# Shaping a minibinder for a helix-turn-helix regulator

The starting design is a 91-residue minibinder that lays two helices and the loop between them against its target, a helix-turn-helix transcriptional regulator from Eubacteriales. Every structure and change in binding described here is computed, not observed.

Target: MNEFLLKFRKEKKLTQEEFSDLLGITLTYYSKIELGLRNPSYNFLNKFKSAFPNASIDDIFFRQYVHEMCS

Starting design: SKKKKAIKILKILLFFVRRSNEQAEKYYKDDDEESSTYTVEDVANLIKILGDEKGVTFSESQIEKLAKLIVKIAKNPNKKDEFKALIAVLD

Predicted starting complex, target first:
């Protein structure tokens, strides 16, 4: 589960389907990324930046790995 | 320090790219979505993005060398010395 992506979507009050439509990707692909079953492709990250230019890619997609680096 | 931040970025990217390669092998056959395998160019762009967000500047030469190393290391999980080569590029 990518809790940061989930929180970001819910703060915008969008369903997974609405969010995936906004990004121009399939619902199935988006849902796997949000569940943490697939890492986003670089193309996905570009589409995300285009849709949300003020959002932090680090905070949403990479912050979850910080715990493995701190211990 | 900037070097500690740079090392953290590289460790995160190496882990992320390695996992993306594993997932591409596992899920590639299950749907028609594009591969999540990262090219050298893709990794170079991620180094720039994460560096910009964390206030770390990498030279063009560093970015090229680091991206090539990350892709190489991620495809062939080596011994514990994989980070020495990455850190050497920062010096």
């Amino acid at each position: 589960m990518n809790e940061f992506l989930l929180k970001f979507r819910k703060e915008k009050k969008l369903t997974q389907e609405e969010f995936s439509d906004l990004l121009g990707i399939t619902l199935t692909y988006y849902s796997k990324i949000e569940l943490g079953l697939r890492n986003p492709s670089y193309n996905f990250l570009n589409k995300f930046k285009s849709a949300f230019p003020n959002a932090s890619i680090d905070d949403i997609f990479f912050r979850q790995y910080v715990h493995e680096m701190c211990s | 320090s900037k070097k500690k931040k740079a090392i953290k970025i590289l460790k995160i990217l190496l882990f992320f790219v390695r996992r993306s390669n594993e997932q591409a092998e596992k899920y590639y056959k299950d749907d028609d979505e594009e591969s999540s395998t990262y090219t050298v160019e893709d990794v170079a762009n991620l180094i720039k993005i994460l560096g910009d967000e964390k206030g770390v500047t990498f030279s063009e030469s560093q970015i090229e060398k680091l991206a090539k190393l990350i892709v190489k290391i991620a495809k062939n999980p080596n011994k514990k010395d994989e980070f020495k080569a990455l850190i050497a590029v920062l010096d």

On binder helix 1, I12, F15 and F16 cover the target's F62 and Y65, while F16, S20 and Q23 meet target N39. The binder's loop reaches target S41 through E34 and Y38. Helix 2 runs from target Y42 to D58, which forms a salt bridge with binder K54. Each step alters the current lead, the best design so far, and is judged against it.

## Helix 1 at target N39

Step 1. With F16Y, the predicted affinity falls. Tyrosine keeps the phenylalanine's contacts with target N39, P40, F62 and Y65 and adds a hydrogen bond to the P40 backbone. The contacts do not explain the loss, though the larger side chain may fit poorly.

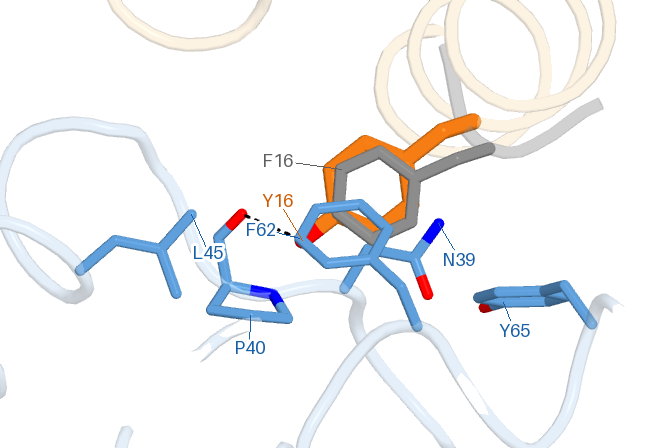
F16Y among target N39, P40, F62 and Y65, with the old side chain gray, the new one orange and target residues blue. Throughout, dashed lines are the polar contacts of just the one model drawn; the text goes by what most predictions agree on, which may be fewer bonds.

Step 2. The R19N/S20A/Y27F/L50E variant, modelled with the target, appears to be a weaker binder. Binder N19 gains hydrogen bonds to target N39 and Y65, but A20 cannot keep serine's bond to N39, and position 27 leaves target R38. Binder E50 sets a negative charge beside target D58, a plausible cost.

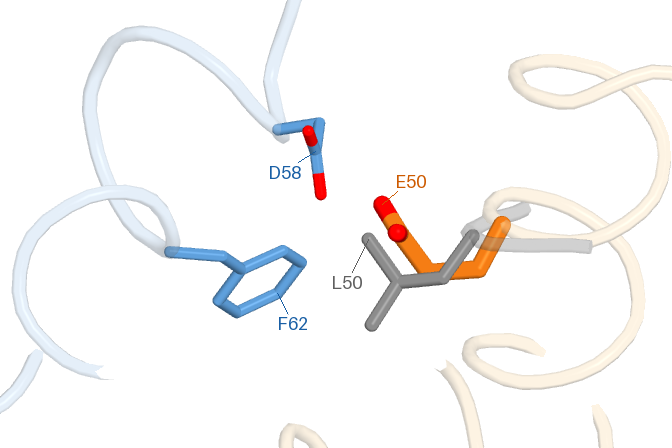
L50E beside target D58 and F62.

## Helix 2 and the loop

Step 3. The D42Q variant is predicted to engage the target about as strongly as the current lead. Glutamine rests against target Y42 just as aspartate does, so this contact seems not to need a charge.

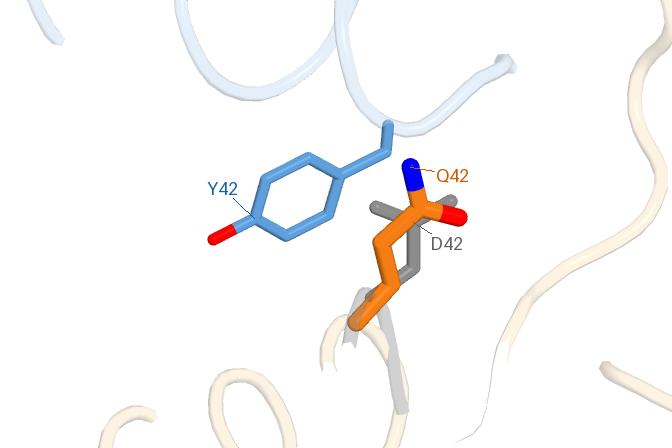
D42Q against target Y42.

Step 4. The binder bearing S20N/L50R is expected to hold the target less tightly. Binder R50 forms a salt bridge with target D58 and still touches F62, while position 20 loses its hydrogen bond to target N39. A complementary charge at position 50 is not enough to carry the pair.

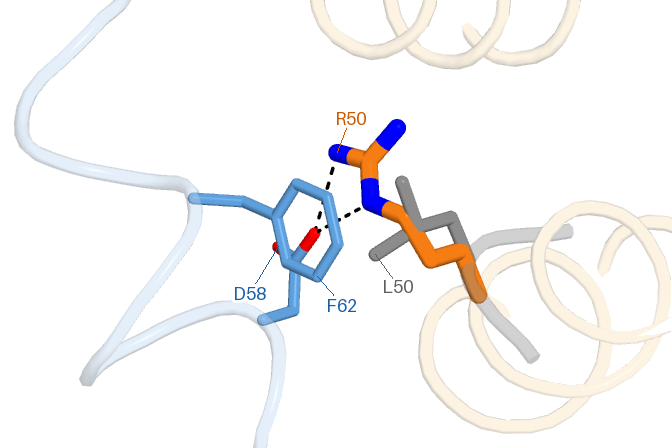
L50R beside target D58 and F62.

Step 5. Y27W/E34R has a roughly neutral influence on predicted binding. Tryptophan lies against target R38 as tyrosine does, but arginine gives up the glutamate's hydrogen bonds to target S41 and N43. Those bonds may be dispensable here, or the larger ring may compensate.

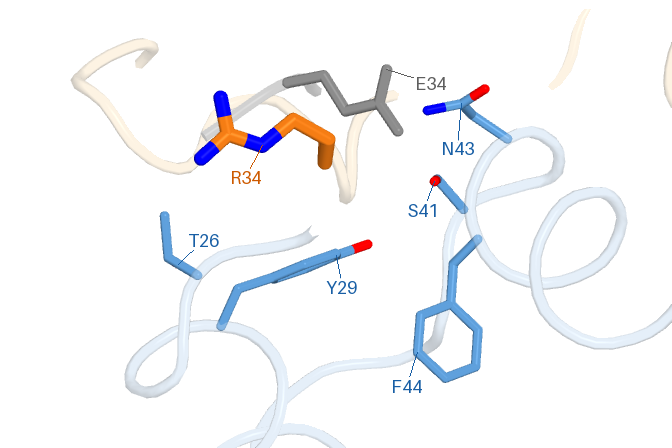
E34R near target Y29, S41 and N43.

## Helix 1 along target F62 and Y65

Step 6. What F16Q does to predicted binding is improve it. Glutamine stays against target F62 and Y65, and its amide adds hydrogen bonds to N39, Y65 and the P40 backbone. Since tyrosine also reaches that backbone, the advantage probably lies in a slimmer side chain that satisfies the surrounding polar groups too. F16Q is carried forward.

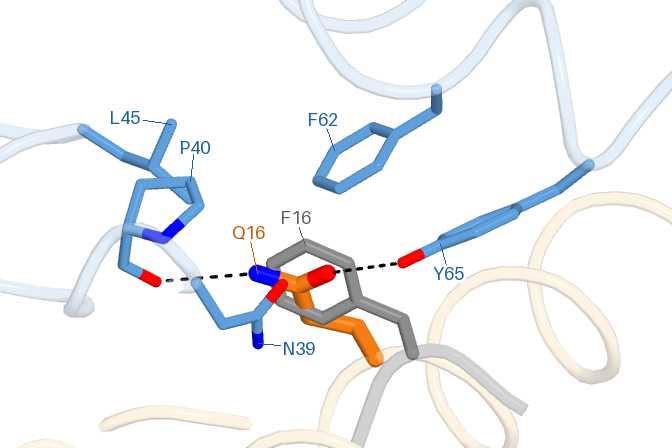
F16Q among target N39, P40, F62 and Y65.

Step 7. With K8R/D31P, the computed affinity rises. Binder position 8 trades a contact with target V66 for a salt bridge with D58. Position 31 has no lasting target contact before or after, although proline may stiffen the loop. Either could be responsible, and both join the current lead.

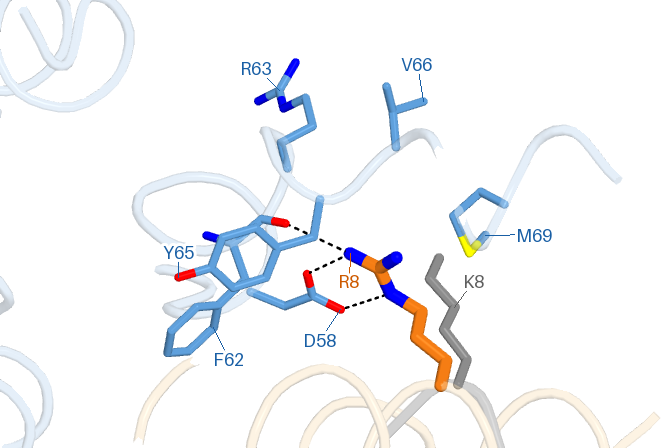
K8R near target D58 and V66.

Step 8. The modelled I12S/Q16H variant seems no different as a binder. Histidine reproduces glutamine's hydrogen bonds to target N39, P40 and Y65, and serine still touches target F62 and Y65. Histidine looks like a workable alternative, though opposing effects could cancel. Neither substitution is kept.

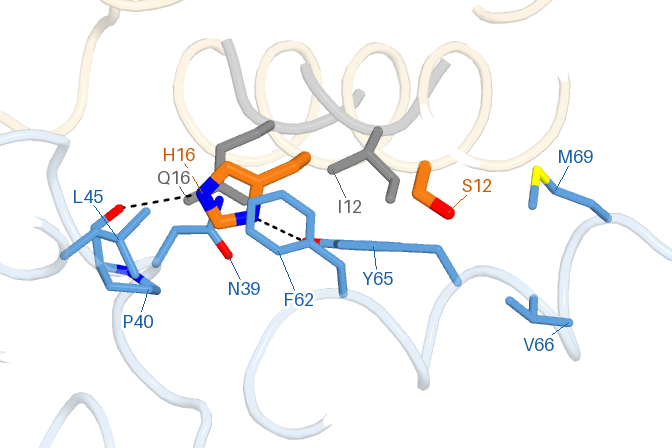
Q16H and I12S near target N39, P40, F62 and Y65.

Step 9. The R8K/F15L/Q16F/L50K variant is predicted to engage the target far less strongly than the current lead. The reversions remove position 8's salt bridge to target D58 and position 16's side-chain hydrogen bonds, which probably explains part of the drop. Binder L15 touches target Y65 and M69, and K50 pairs with D58, without making up the difference.

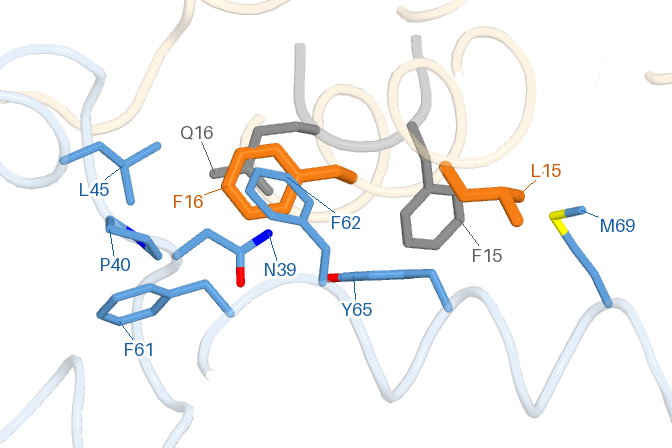
Q16F and F15L near target N39, F62, Y65 and M69.

## Around target Y42 and D58

Step 10. The binder bearing R8N/L46F/I49L/L50A is expected to bind far less tightly, and it cannot be placed reliably on the target. In the current lead, binder L46, I49 and L50 form a hydrophobic strip over target Y42, L45, I57 and F62. Reshaping that strip while removing R8's charge may be too disruptive.

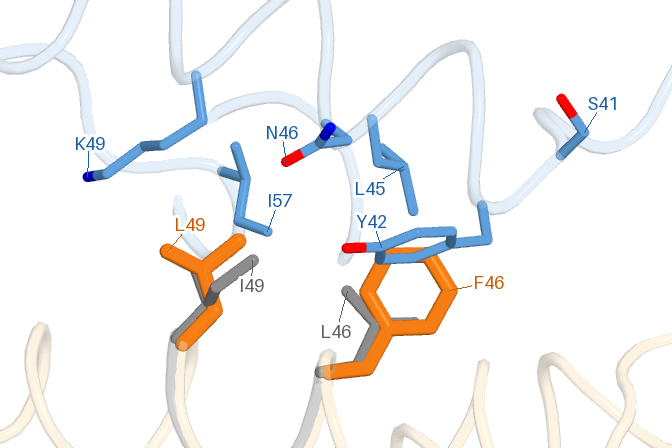
L46F and I49L near target Y42, L45, K49 and I57, with the variant laid onto the earlier design's pose.

Step 11. D42Q/N45D disfavors binding in the prediction. Both positions keep their contacts with target Y42, while binder E34 loses its hydrogen bonds to target S41 and N43. Because D42Q alone is neutral in the starting design, suspicion falls on N45D.

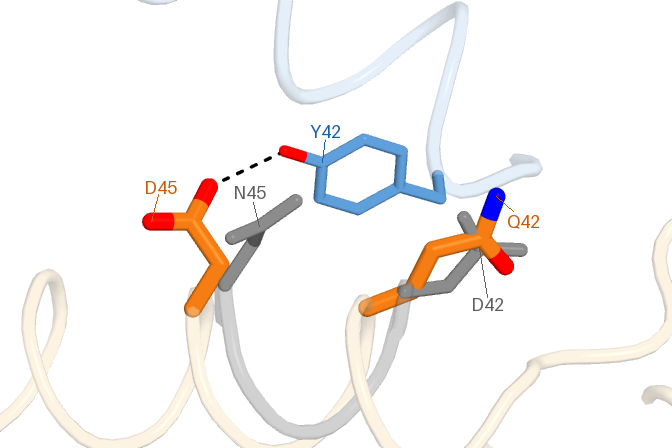
N45D and D42Q around target Y42.

Step 12. The effect of R8H/R19F/E33K/Y38I is to reduce predicted binding sharply, leaving no dependable bound arrangement. The substitutions remove the side chains that form salt bridges with target D58 (binder R8) and K32 (binder E33), along with the tyrosine that bonds to the target P40 backbone. Binder R19 only grazes the target beforehand. The blame cannot be divided.

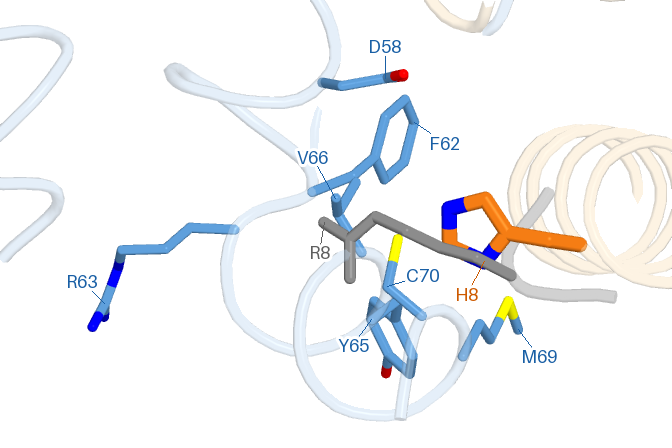
R8H near target D58, F62 and V66.

Step 13. With K11Y/I12A/N45D/K54E, the predicted affinity drops. Binder Y11 reaches target E68 and M69, and A12 and D45 keep the old contacts. Binder E54 finds target R63, but replaces a salt bridge to D58 with likely repulsion from D58 and D59. Binder Q16 also loses hydrogen bonds, so several causes are possible.

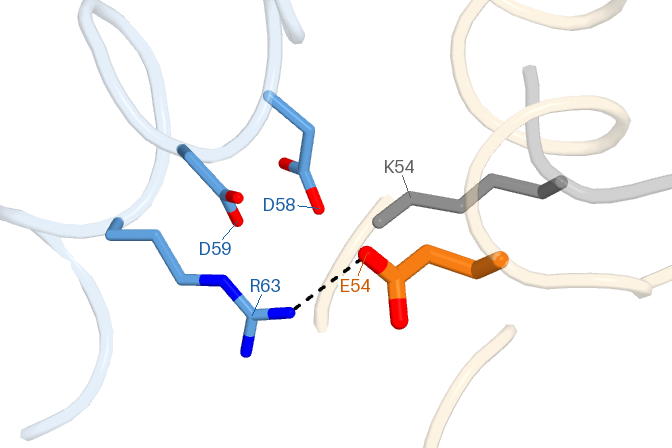
K54E among target D58, D59 and R63.

## The loop and its flanking helices

Step 14. The Q16H/S20G/E33D/S35D variant is a stronger binder as modelled. Histidine keeps hydrogen bonds to target Y65 and the P40 backbone and sits against P40, while G20 and D35 scarcely meet the target. Binder D33 pairs with target R38 as well as K32, and D32 settles against target T26 and T28. A better fit of the acidic loop to these basic residues may explain the gain. All four substitutions enter the current lead.

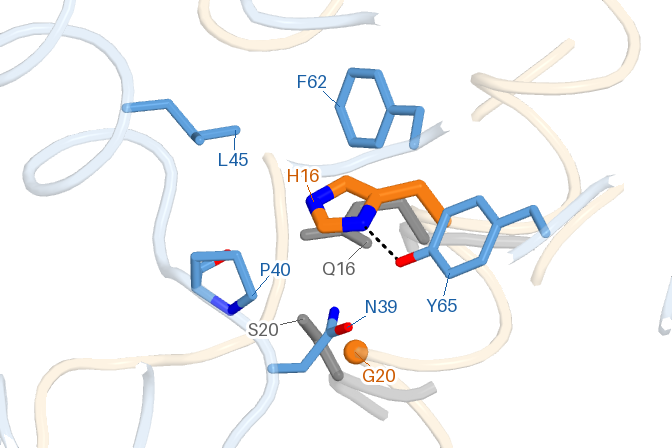
Q16H and S20G near target N39, P40, F62 and Y65.

Step 15. The F15M/S36L variant is predicted to engage the target less strongly. Binder F15 spans target Y65, E68 and M69, whereas methionine retains only Y65. Leucine at position 36 gains a contact with target R38, which apparently does not offset the lost coverage.

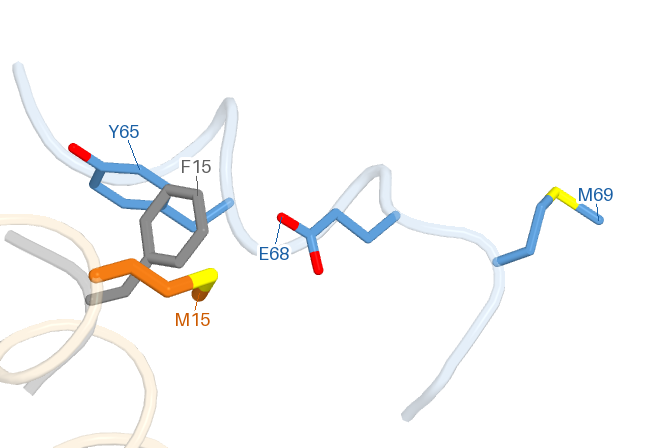
F15M beside target Y65, E68 and M69.

Step 16. The binder bearing N45D alone is expected to grip the target less tightly. Aspartate touches and hydrogen-bonds to target Y42 as asparagine does, so the contacts offer no explanation. Placing a charge against the aromatic ring may cost more in lost hydration.

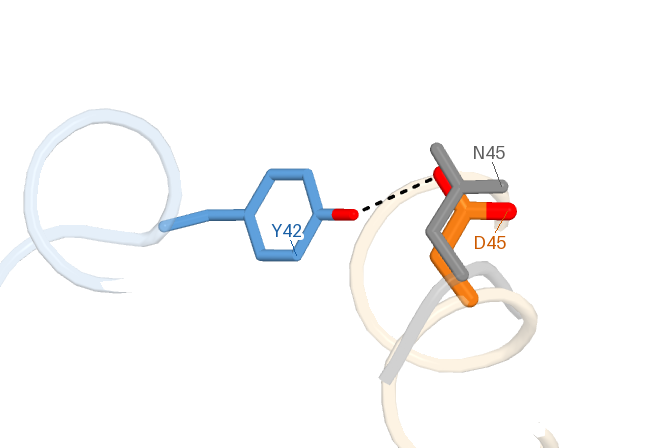
N45D against target Y42.

Step 17. F15R/D32T/D35T/S36Y strongly disfavors predicted binding. Arginine keeps target Y65 and E68 but loses M69. None of the new loop residues holds a contact, and binder D30 and D33 lose their salt bridges to target K32. Making the loop less acidic may have loosened it from the target.

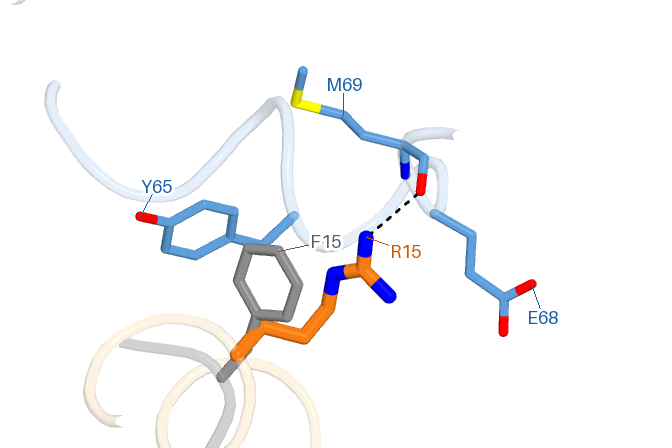
F15R beside target Y65, E68 and M69.

Step 18. What K11F does to computed binding is reduce it greatly. Phenylalanine touches target M69 as lysine does, but binder I12 loses M69 and binder I49 loses target K49. The ring may shift the binder's seating, though these small changes hardly account for so large a loss.

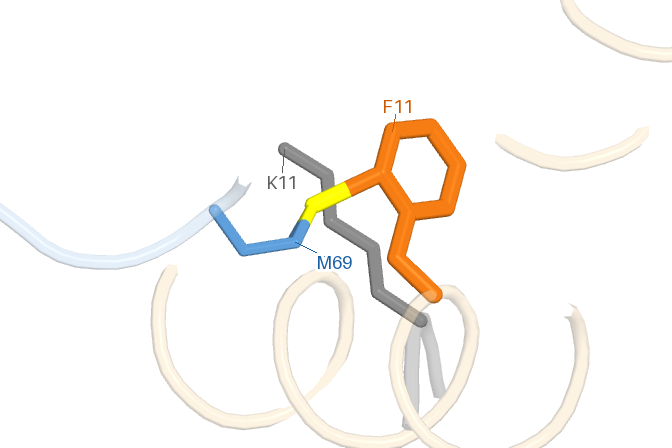
K11F against target M69.

Step 19. With F15Y/E34K/D35N/Y38R, the predicted affinity falls steeply. Binder Y15 adds a hydrogen bond to target E68, and N35 reaches target Y29 and S41. However, K34 and R38 in the binder lose their hold, abandoning the hydrogen bonds along target P40 to N43. The more positive loop may also be repelled by target K32 and R38.

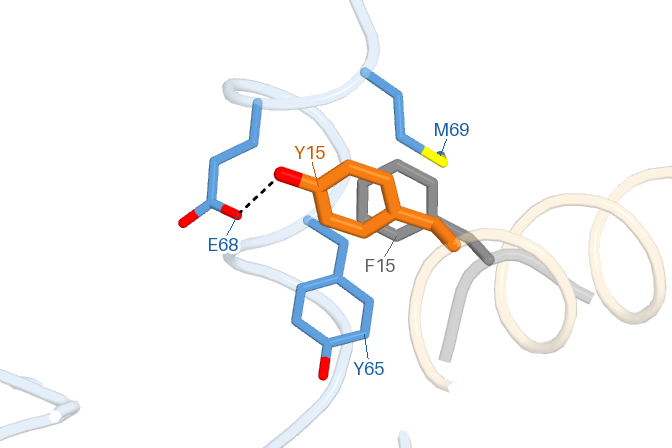
F15Y beside target Y65, E68 and M69.

## What the target asks of a binder

The best design comes from step 14 and carries K8R/Q16H/S20G/D31P/E33D/S35D. It is predicted to bind far better than the starting design, with a confidently modelled interface.

Final design: SKKKKAIRILKILLFHVRRGNEQAEKYYKDPDDEDSTYTVEDVANLIKILGDEKGVTFSESQIEKLAKLIVKIAKNPNKKDEFKALIAVLD

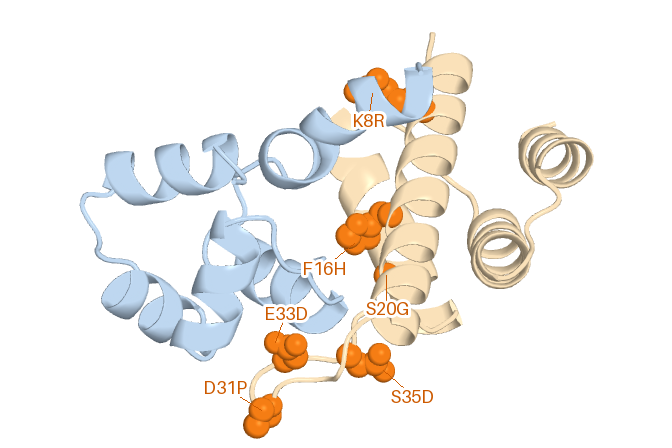
The whole final complex, with the target pale blue, the binder pale orange and side chains that differ from the start as orange spheres.

On binder helix 1, the predictions favor glutamine or histidine at position 16, able to hydrogen-bond to target Y65 and the P40 backbone, over phenylalanine or tyrosine. Binder F15 covers target Y65, E68 and M69, and K11 is strongly preferred to phenylalanine. R8 arrives in a favorable pair, but its salt bridge does not persist in the final model.

In the loop, the predictions favor acidic residues, with binder D30 and D33 facing target K32 and D33 also reaching R38. Binder Y38 bonds to the target backbone from P40 to Y42. On helix 2, they favor neutral N45 against target Y42, a hydrophobic strip of L46, I49 and L50, and positive K54 beside target D58.

The clearest substitutions to avoid, each tested alone, are K11F, F16Y and N45D. Replacing binder F15, Y38 or L50, or placing an acid next to target D58, also accompanies weaker predicted binding, though only in combinations that leave the cause uncertain.